User: I have two sequences to work from.
Target, a DUF479 domain-containing protein from Parapedobacter: MNFLSHYYFERYSHDPELVLGSILPDLIKNADRNMNVLPQKYEDRFGNNPKLQSIYQGWMRHVEVDRCFHSSAFFYDHTHGLRILLAPIVETTVIRPSFLSHITLELLLDHLLLHHKWVHESDFYEYLAAADREVTDRFLKLCGVQDTAFFFTYFNSFMRAQYVASYRDFGQITHAMVGICRRLWDVRLDEHQYSQITAVISAYTAELDGKFPLIFEEVQSKLS
Starting minibinder, 64 residues: MKIRFDDLSPDAQDLILFAAYKTGYSLETVLEILLSRGVDLSYDDEEFEKFFGALFKDFYDFLR
Where does the binder sit?

Reply: It lays two helices, its first and third, across a mostly helical face of the target. From the binder's first helix, F18 and Y21 reach greasy and aromatic target residues (F75, F99, I103, I180), while D14 pairs with the target's R96 and K22 with its E106. From the third, F48, E49 and F52 meet the target's Y76, F56 meets H70 and F75, and Y60 and D61 meet R67. The structures and binding effects discussed here are all computed from structure-based models; none has been measured.

User: Start with Y25, in the loop after the first helix. What does the Y25F swap do?

Reply: Computed binding goes up, so F25 joins the baseline. Y25 rests on the target's N36; F25 keeps that contact and adds the target's L38. Losing the hydroxyl leaves a fully nonpolar ring, which probably suits a leucine neighbor better.

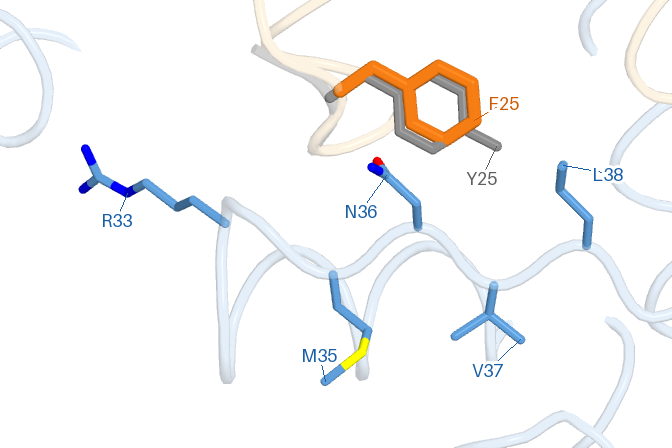
Y25F beside the target's N36 and L38, with the old side chain in gray, the new one in orange and the target's residues in blue. Throughout, dashed lines are the polar contacts of just the one model drawn; only those that persist from model to model count as bonds in the text.

User: Now P10, near the start of the first helix. What about P10R?

Reply: Computed binding stays about level, and the baseline keeps P10. The proline makes only marginal contact with the target's R96, and R10 brings a second positive charge close to it. Like charges repel, so no gain is expected from that pairing, though the contacts don't show why it costs nothing either. F56 also loses its contact with the target's S71.

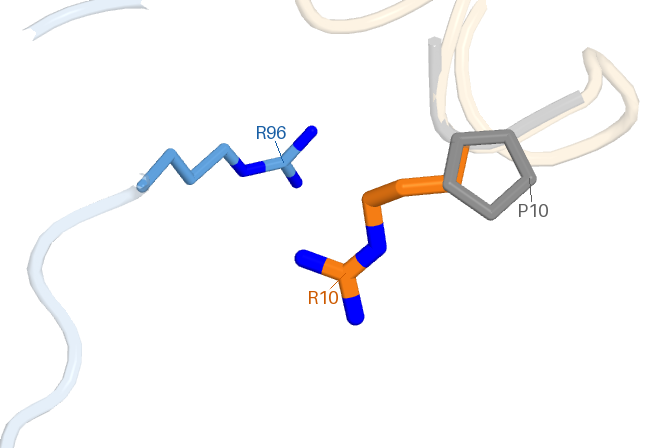
P10R near the target's R96.

User: R64 is the binder's last residue. What happens with R64W?

Reply: Computed binding goes down sharply, and R64 stays. The arginine forms a salt bridge with the target's E64, despite sitting near the like-charged R67. W64 instead covers L38, Q40, M60 and V63 of the target. That is a broader set of neighbors, and E49 even gains a salt bridge with the target's R83, yet the mutant loses badly. A likely reason is that the uncharged tryptophan leaves the target's E64 without its partner.

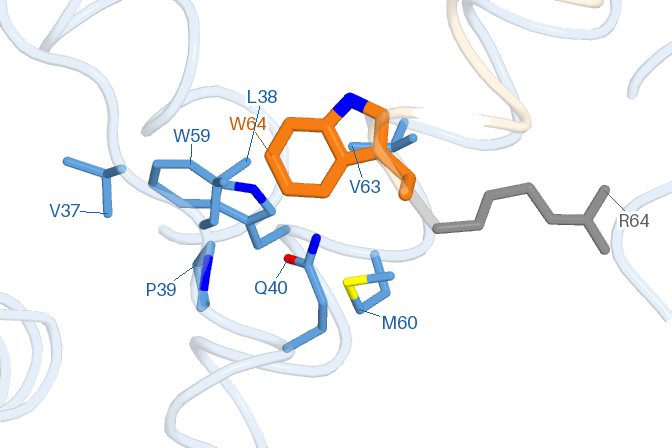
R64W against the target's L38, Q40, M60 and V63.

User: Try two swaps together: K57I, in the third helix, and R64K.

Reply: Up goes computed binding, and both swaps enter the baseline. K57 sits close to the target's R67, positive beside positive; I57 touches the target's S71 instead. K64 keeps the salt bridge with the target's E64 and adds contact with M60. Removing a like charge near R67 may help, but the two swaps aren't separated, so neither can claim the gain.

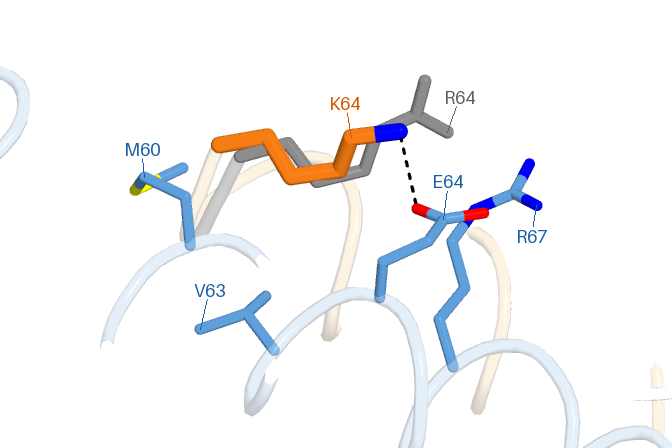
R64K, with the target's M60, E64 and R67 around it.

User: Next, a mutant with four swaps: L17V in the first helix, and F52L, I57R and Y60L in the third.

Reply: Computed binding drops a long way, and none of the four is kept. In the baseline, L17 touches the target's R96, F99 and W185; F52 touches F75 and Y76; I57 touches S71; and Y60 lies against V63, D66, R67 and H70, with a hydrogen bond to H70. The model can't place this mutant with confidence, so there are no new contacts to read. I57R does return a positive charge to the neighborhood of the target's R67, a plausible handicap, but the blame can't be divided among four swaps.

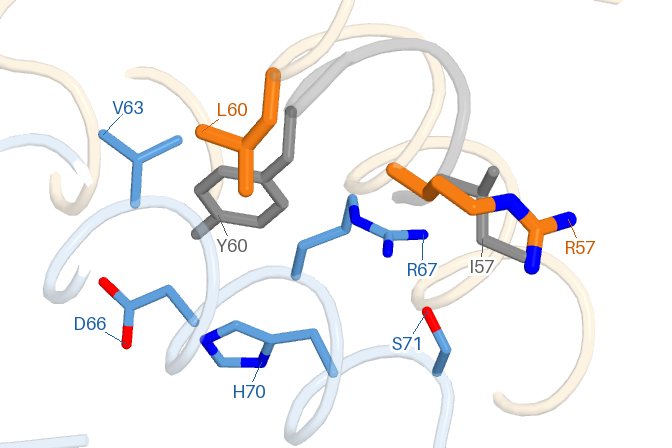
Y60L and I57R near the target's V63, D66, R67, H70 and S71.

User: What about E49Y with F56T, both in the third helix?

Reply: Much lower computed binding, so E49 and F56 remain. E49 leans on the target's Y76, although the acidic D77 is close by, and F56 covers H70 and S71. The prediction gives no trustworthy placement for the mutant. Threonine is much smaller than phenylalanine and would probably cover less of H70, but E49Y changes at the same time, so the cause stays open.

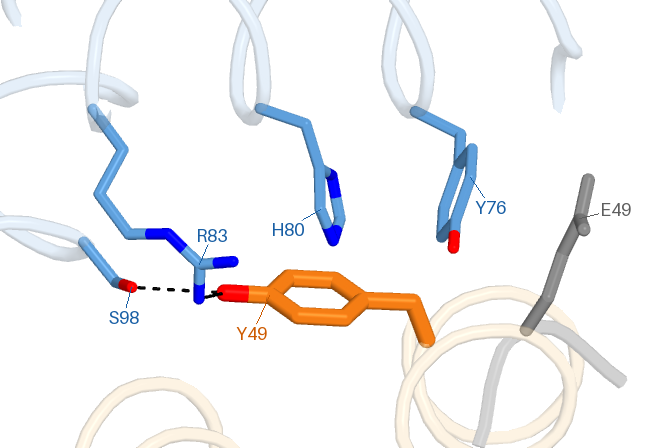
E49Y near the target's Y76, H80 and R83.

User: Then D14Q and F18Q, both in the first helix.

Reply: Computed binding goes down heavily, and the baseline doesn't change. D14 forms a salt bridge with the target's R96 and a hydrogen bond to S98. F18 is buried among H70, F75, F99 and H102. Again the mutant has no reliable pose. Glutamine has no charge to pair with R96 and no aromatic ring to offer the pocket around F18, so either swap could plausibly hurt; the pair can't say which does.

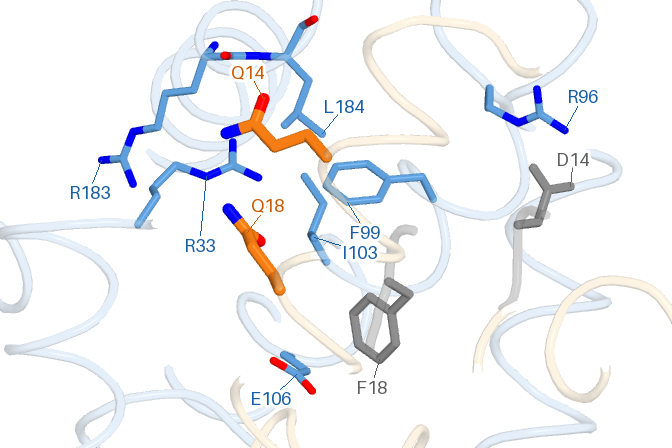
D14Q and F18Q, laid onto the earlier design's pose, near the target's R96 and F99.

User: Y60L came up among four swaps. What does it do alone?

Reply: By itself it sends computed binding far down, so Y60 stays. This time the loss belongs to one swap. Y60 touches the target's V63, D66, R67 and H70 and hydrogen-bonds to H70. Leucine has neither a ring nor a hydroxyl, so it can't replace that hydrogen bond, which is a likely part of the cost. The mutant's own position isn't predicted confidently, so its remaining contacts are unknown.

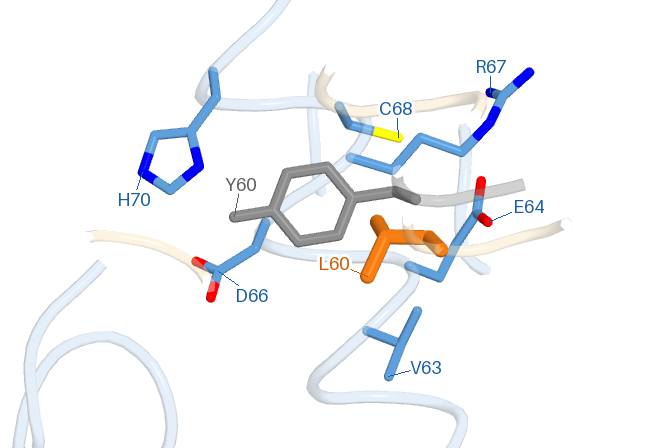
Y60L, laid onto the earlier design's pose, by the target's V63, D66, R67 and H70.

User: Four more together: A20S and T23S in the first helix, F52E and G53A in the third.

Reply: Computed binding goes up, and all four swaps move into the baseline. Positions 20 and 23 have little to do with the target before or after. F52 gives up its contacts with the target's F75 and Y76, while E52 makes a hydrogen bond to H102. G53 grazes S71, and A53 rests on it more firmly, as its extra methyl group might allow. D14 loses its hydrogen bond to S98, so the interface doesn't improve everywhere. Which swap brings the gain is unresolved.

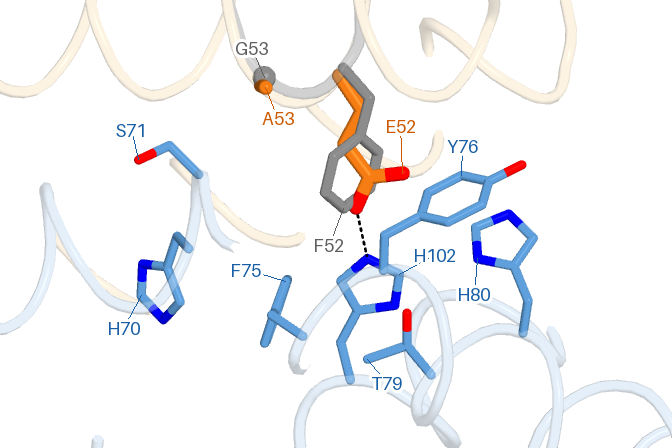
F52E and G53A near the target's S71, F75, Y76 and H102.

User: Go back to two charged residues: D14A and E49A.

Reply: A large fall in computed binding; D14 and E49 both stay. D14 holds its salt bridge with the target's R96 and touches S98, while E49 touches Y76. Neither alanine keeps a steady contact with the target. Alanine is small and uncharged, so losing the R96 pairing is a reasonable suspect, but the swaps are made together and the loss is shared.

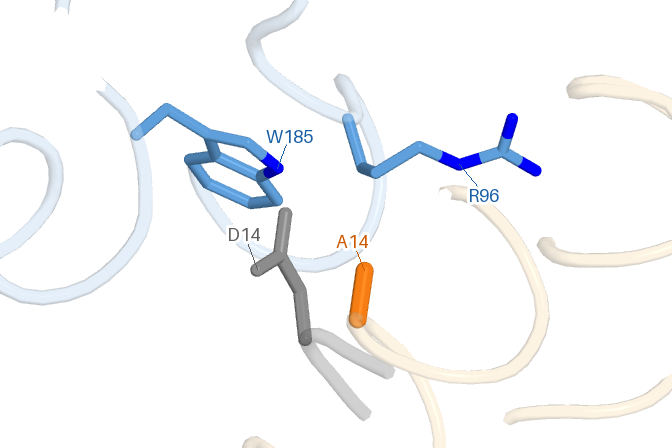
D14A near the target's R96 and W185, with the old binder laid onto the new pose.

User: And L17V with D61Q, one swap in each of the two contacting helices?

Reply: Computed binding goes down by a wide margin, and neither swap is kept. L17 touches the target's R96, F99 and W185, and D61 forms a salt bridge with R67. The mutant can't be placed reliably. Glutamine is neutral, so it can't maintain the salt bridge, while valine is a slightly smaller greasy residue than leucine. Loss of charge at 61 is a fair guess, not an isolated cause.

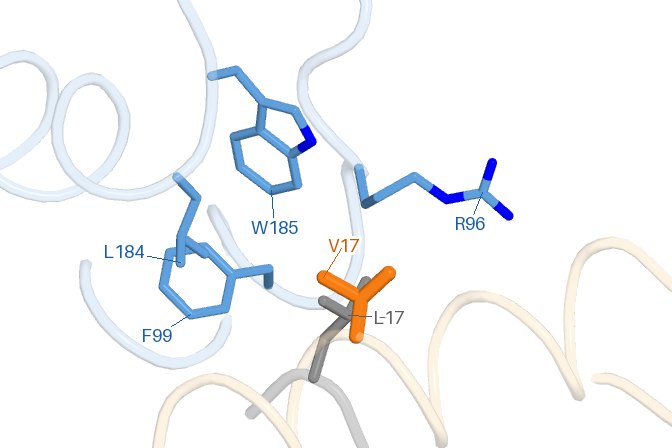
L17V by the target's R96, F99 and W185.

User: Here's a wider set: K22E in the first helix, S26D in the loop after it, F62L near the end of the third helix, and K64Y at the tail.

Reply: Computed binding falls far below the baseline, which keeps all four original residues. K22 forms a salt bridge with the target's E106 and hydrogen-bonds to the backbone of M1. K64 pairs with the target's E64. S26 has no steady contact, and F62 only brushes Q40. No dependable pose comes out for the mutant. K22E would set a negative charge against E106, and K64Y would remove the partner of E64; both probably hurt, but their shares are unknown.

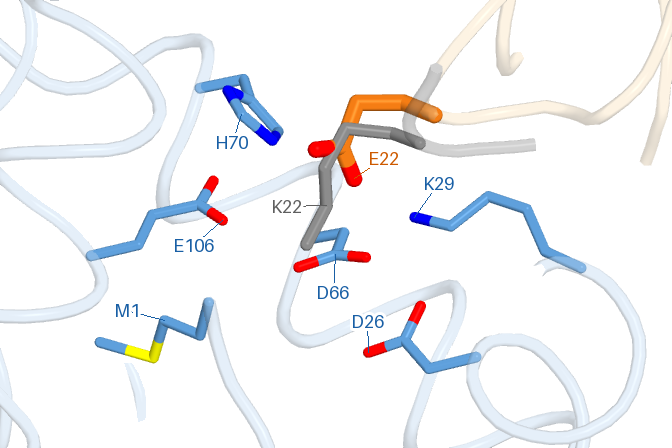
K22E near the target's M1, H70 and E106.

User: What if E49K is paired with F56Y?

Reply: Computed binding is again far lower, and the swaps are dropped. Y56 still lies against the target's H70, as F56 does. K49 has no steady contact, whereas E49 touches Y76, and F18 loses its contact with I103. A lysine might be expected to suit the nearby acidic D77, but no such pairing appears. The contacts lean toward trouble at 49 without proving it.

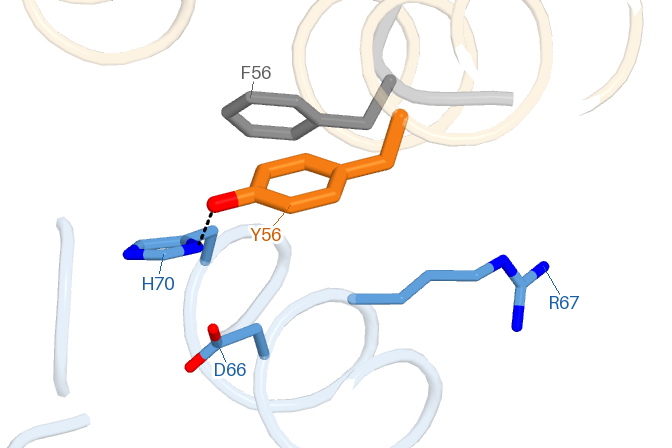
F56Y by the target's H70, D66 and R67, with the old binder laid onto the new pose.

User: Now change two aromatics: F18W and F56L.

Reply: Down goes computed binding, by a lot, so both phenylalanines stay. W18 keeps the target's F99, H102 and I103 but loses H70 and F75. L56 still touches H70. Nearby, Y21 loses I103, and K22 loses both its hydrogen bond to the backbone of M1 and its contact with H70. Tryptophan is bulkier than phenylalanine and may fit this pocket poorly, though F56L could contribute too.

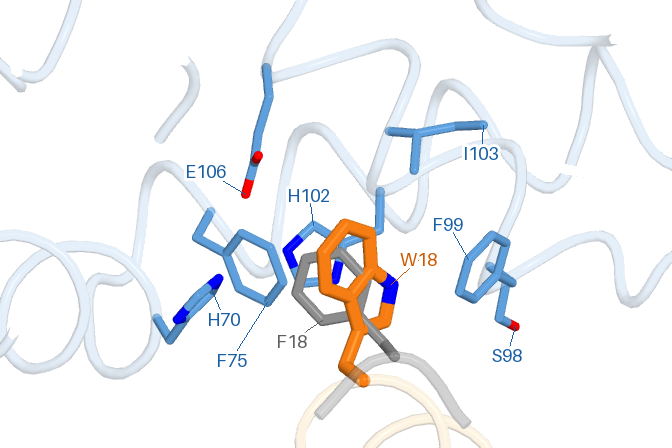
F18W among the target's H70, F75, F99, H102 and I103.

User: Is a larger ring any better at 56? Take F56W alone.

Reply: Computed binding goes down, plainly but less severely than in the mutants just before it, and F56 remains. W56 keeps the target's H70 and adds H102. D14 and Y21 gain hydrogen bonds to S98 and K29, but F18 loses both H70 and F75. The added bulk at 56 probably disturbs the neighboring F18, at a cost the new contacts don't repay.

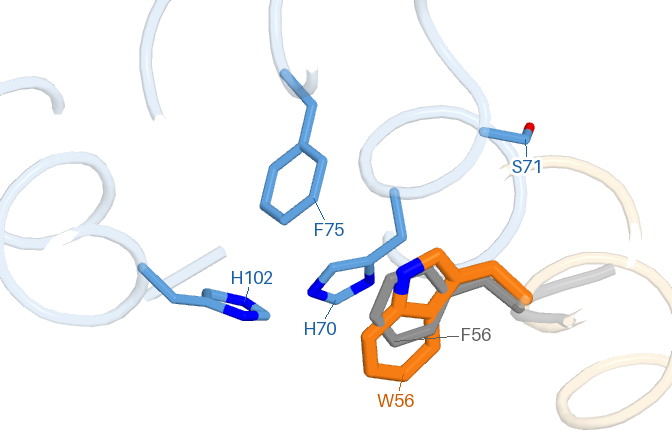
F56W near the target's H70, F75 and H102.

User: Return to P10R, this time with A19L, also in the first helix.

Reply: Computed binding goes up, and R10 and L19 join the baseline. R10 now lies against the target's R96, though the two charges are still alike. L19 has no steady target contact, just like A19, and F18 loses its contact with F99. These contacts don't explain the gain. P10R alone, tried on an earlier baseline, left things level, so the benefit may come from L19 or from the combination.

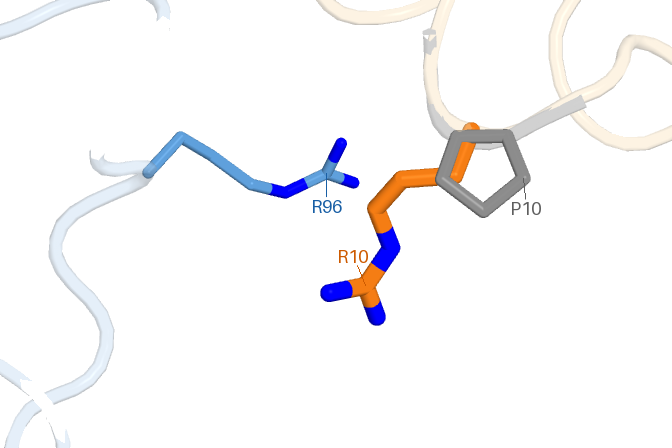
P10R beside the target's R96.

User: And E52P with F62L, both in the third helix?

Reply: Computed binding drops steeply, and E52 and F62 stay. In this baseline E52 touches the target's Y76, and P52 still does. L62 even gains a hydrogen bond from its backbone to Q40. Elsewhere, F18 loses I103 and F48 loses Y76. Proline can't supply the usual backbone hydrogen bond inside a helix, so it probably disturbs the third helix, though F62L may add to the loss.

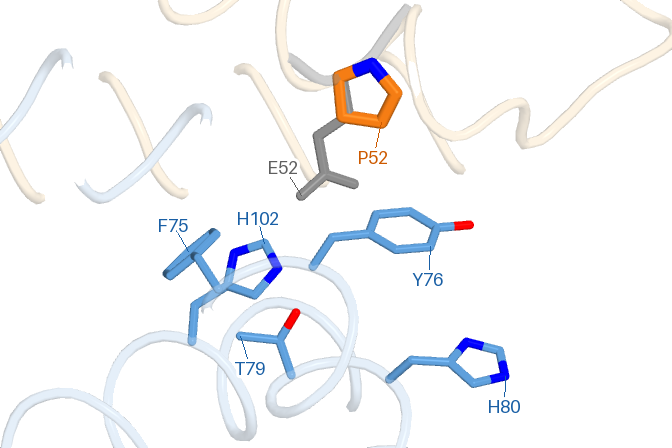
E52P near the target's Y76 and H102.

User: Which design stands as the best, then?

Reply: The baseline with R10, L19, S20, S23, F25, E52, A53, I57 and K64. Its computed binding is far above the starting design's, and its interface is predicted with confidence.
Final design: MKIRFDDLSRDAQDLILFLSYKSGFSLETVLEILLSRGVDLSYDDEEFEKFEAALFIDFYDFLK

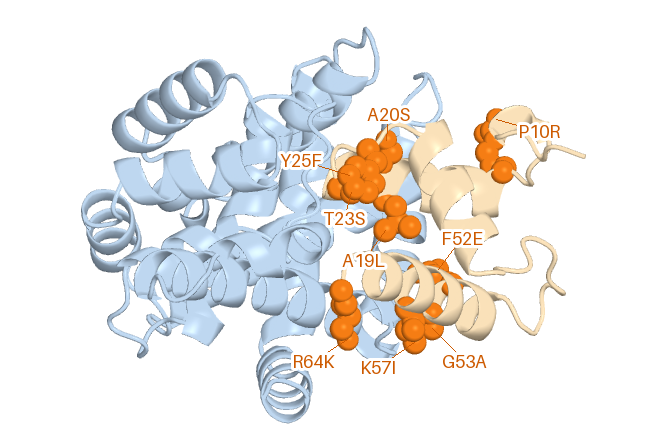
The whole final complex, with the target in pale blue, the binder in pale orange and the side chains that differ from the start as orange spheres.

User: So what does this target want from a binder?

Reply: The predictions favor aromatic residues at the center. Y60 has the clearest case, since Y60L alone is very costly: keep a ring with a hydroxyl near the target's H70. Keep phenylalanine at 56, where tryptophan alone is worse and threonine, tyrosine and leucine all appear in losing pairs. Phenylalanine also looks best at 18, though glutamine and tryptophan are tested there only alongside other swaps. At 25, facing N36 and L38, phenylalanine beats tyrosine on its own.

Around that core, match charges. The predictions favor an acid at 14 for the target's R96 and at 61 for R67, and a base at 22 for E106 and at 64 for E64. Only 64 has a single-swap test, where tryptophan fails badly; the other three rest on combined mutants. Glutamate at 49 is also worth keeping: tyrosine, alanine and lysine all sit in losing pairs, for reasons the contacts leave unclear.

Leucine is the safer choice at 17, since valine appears only in losing mutants. Small or modest residues, alanine at 53 and isoleucine at 57, sit well by S71, and glutamate is accepted at 52, but each arrived in a group. Avoid trading a salt bridge for greasy surface, enlarging the rings at 18 or 56, placing positive charge at 57 near R67, or putting proline within the third helix.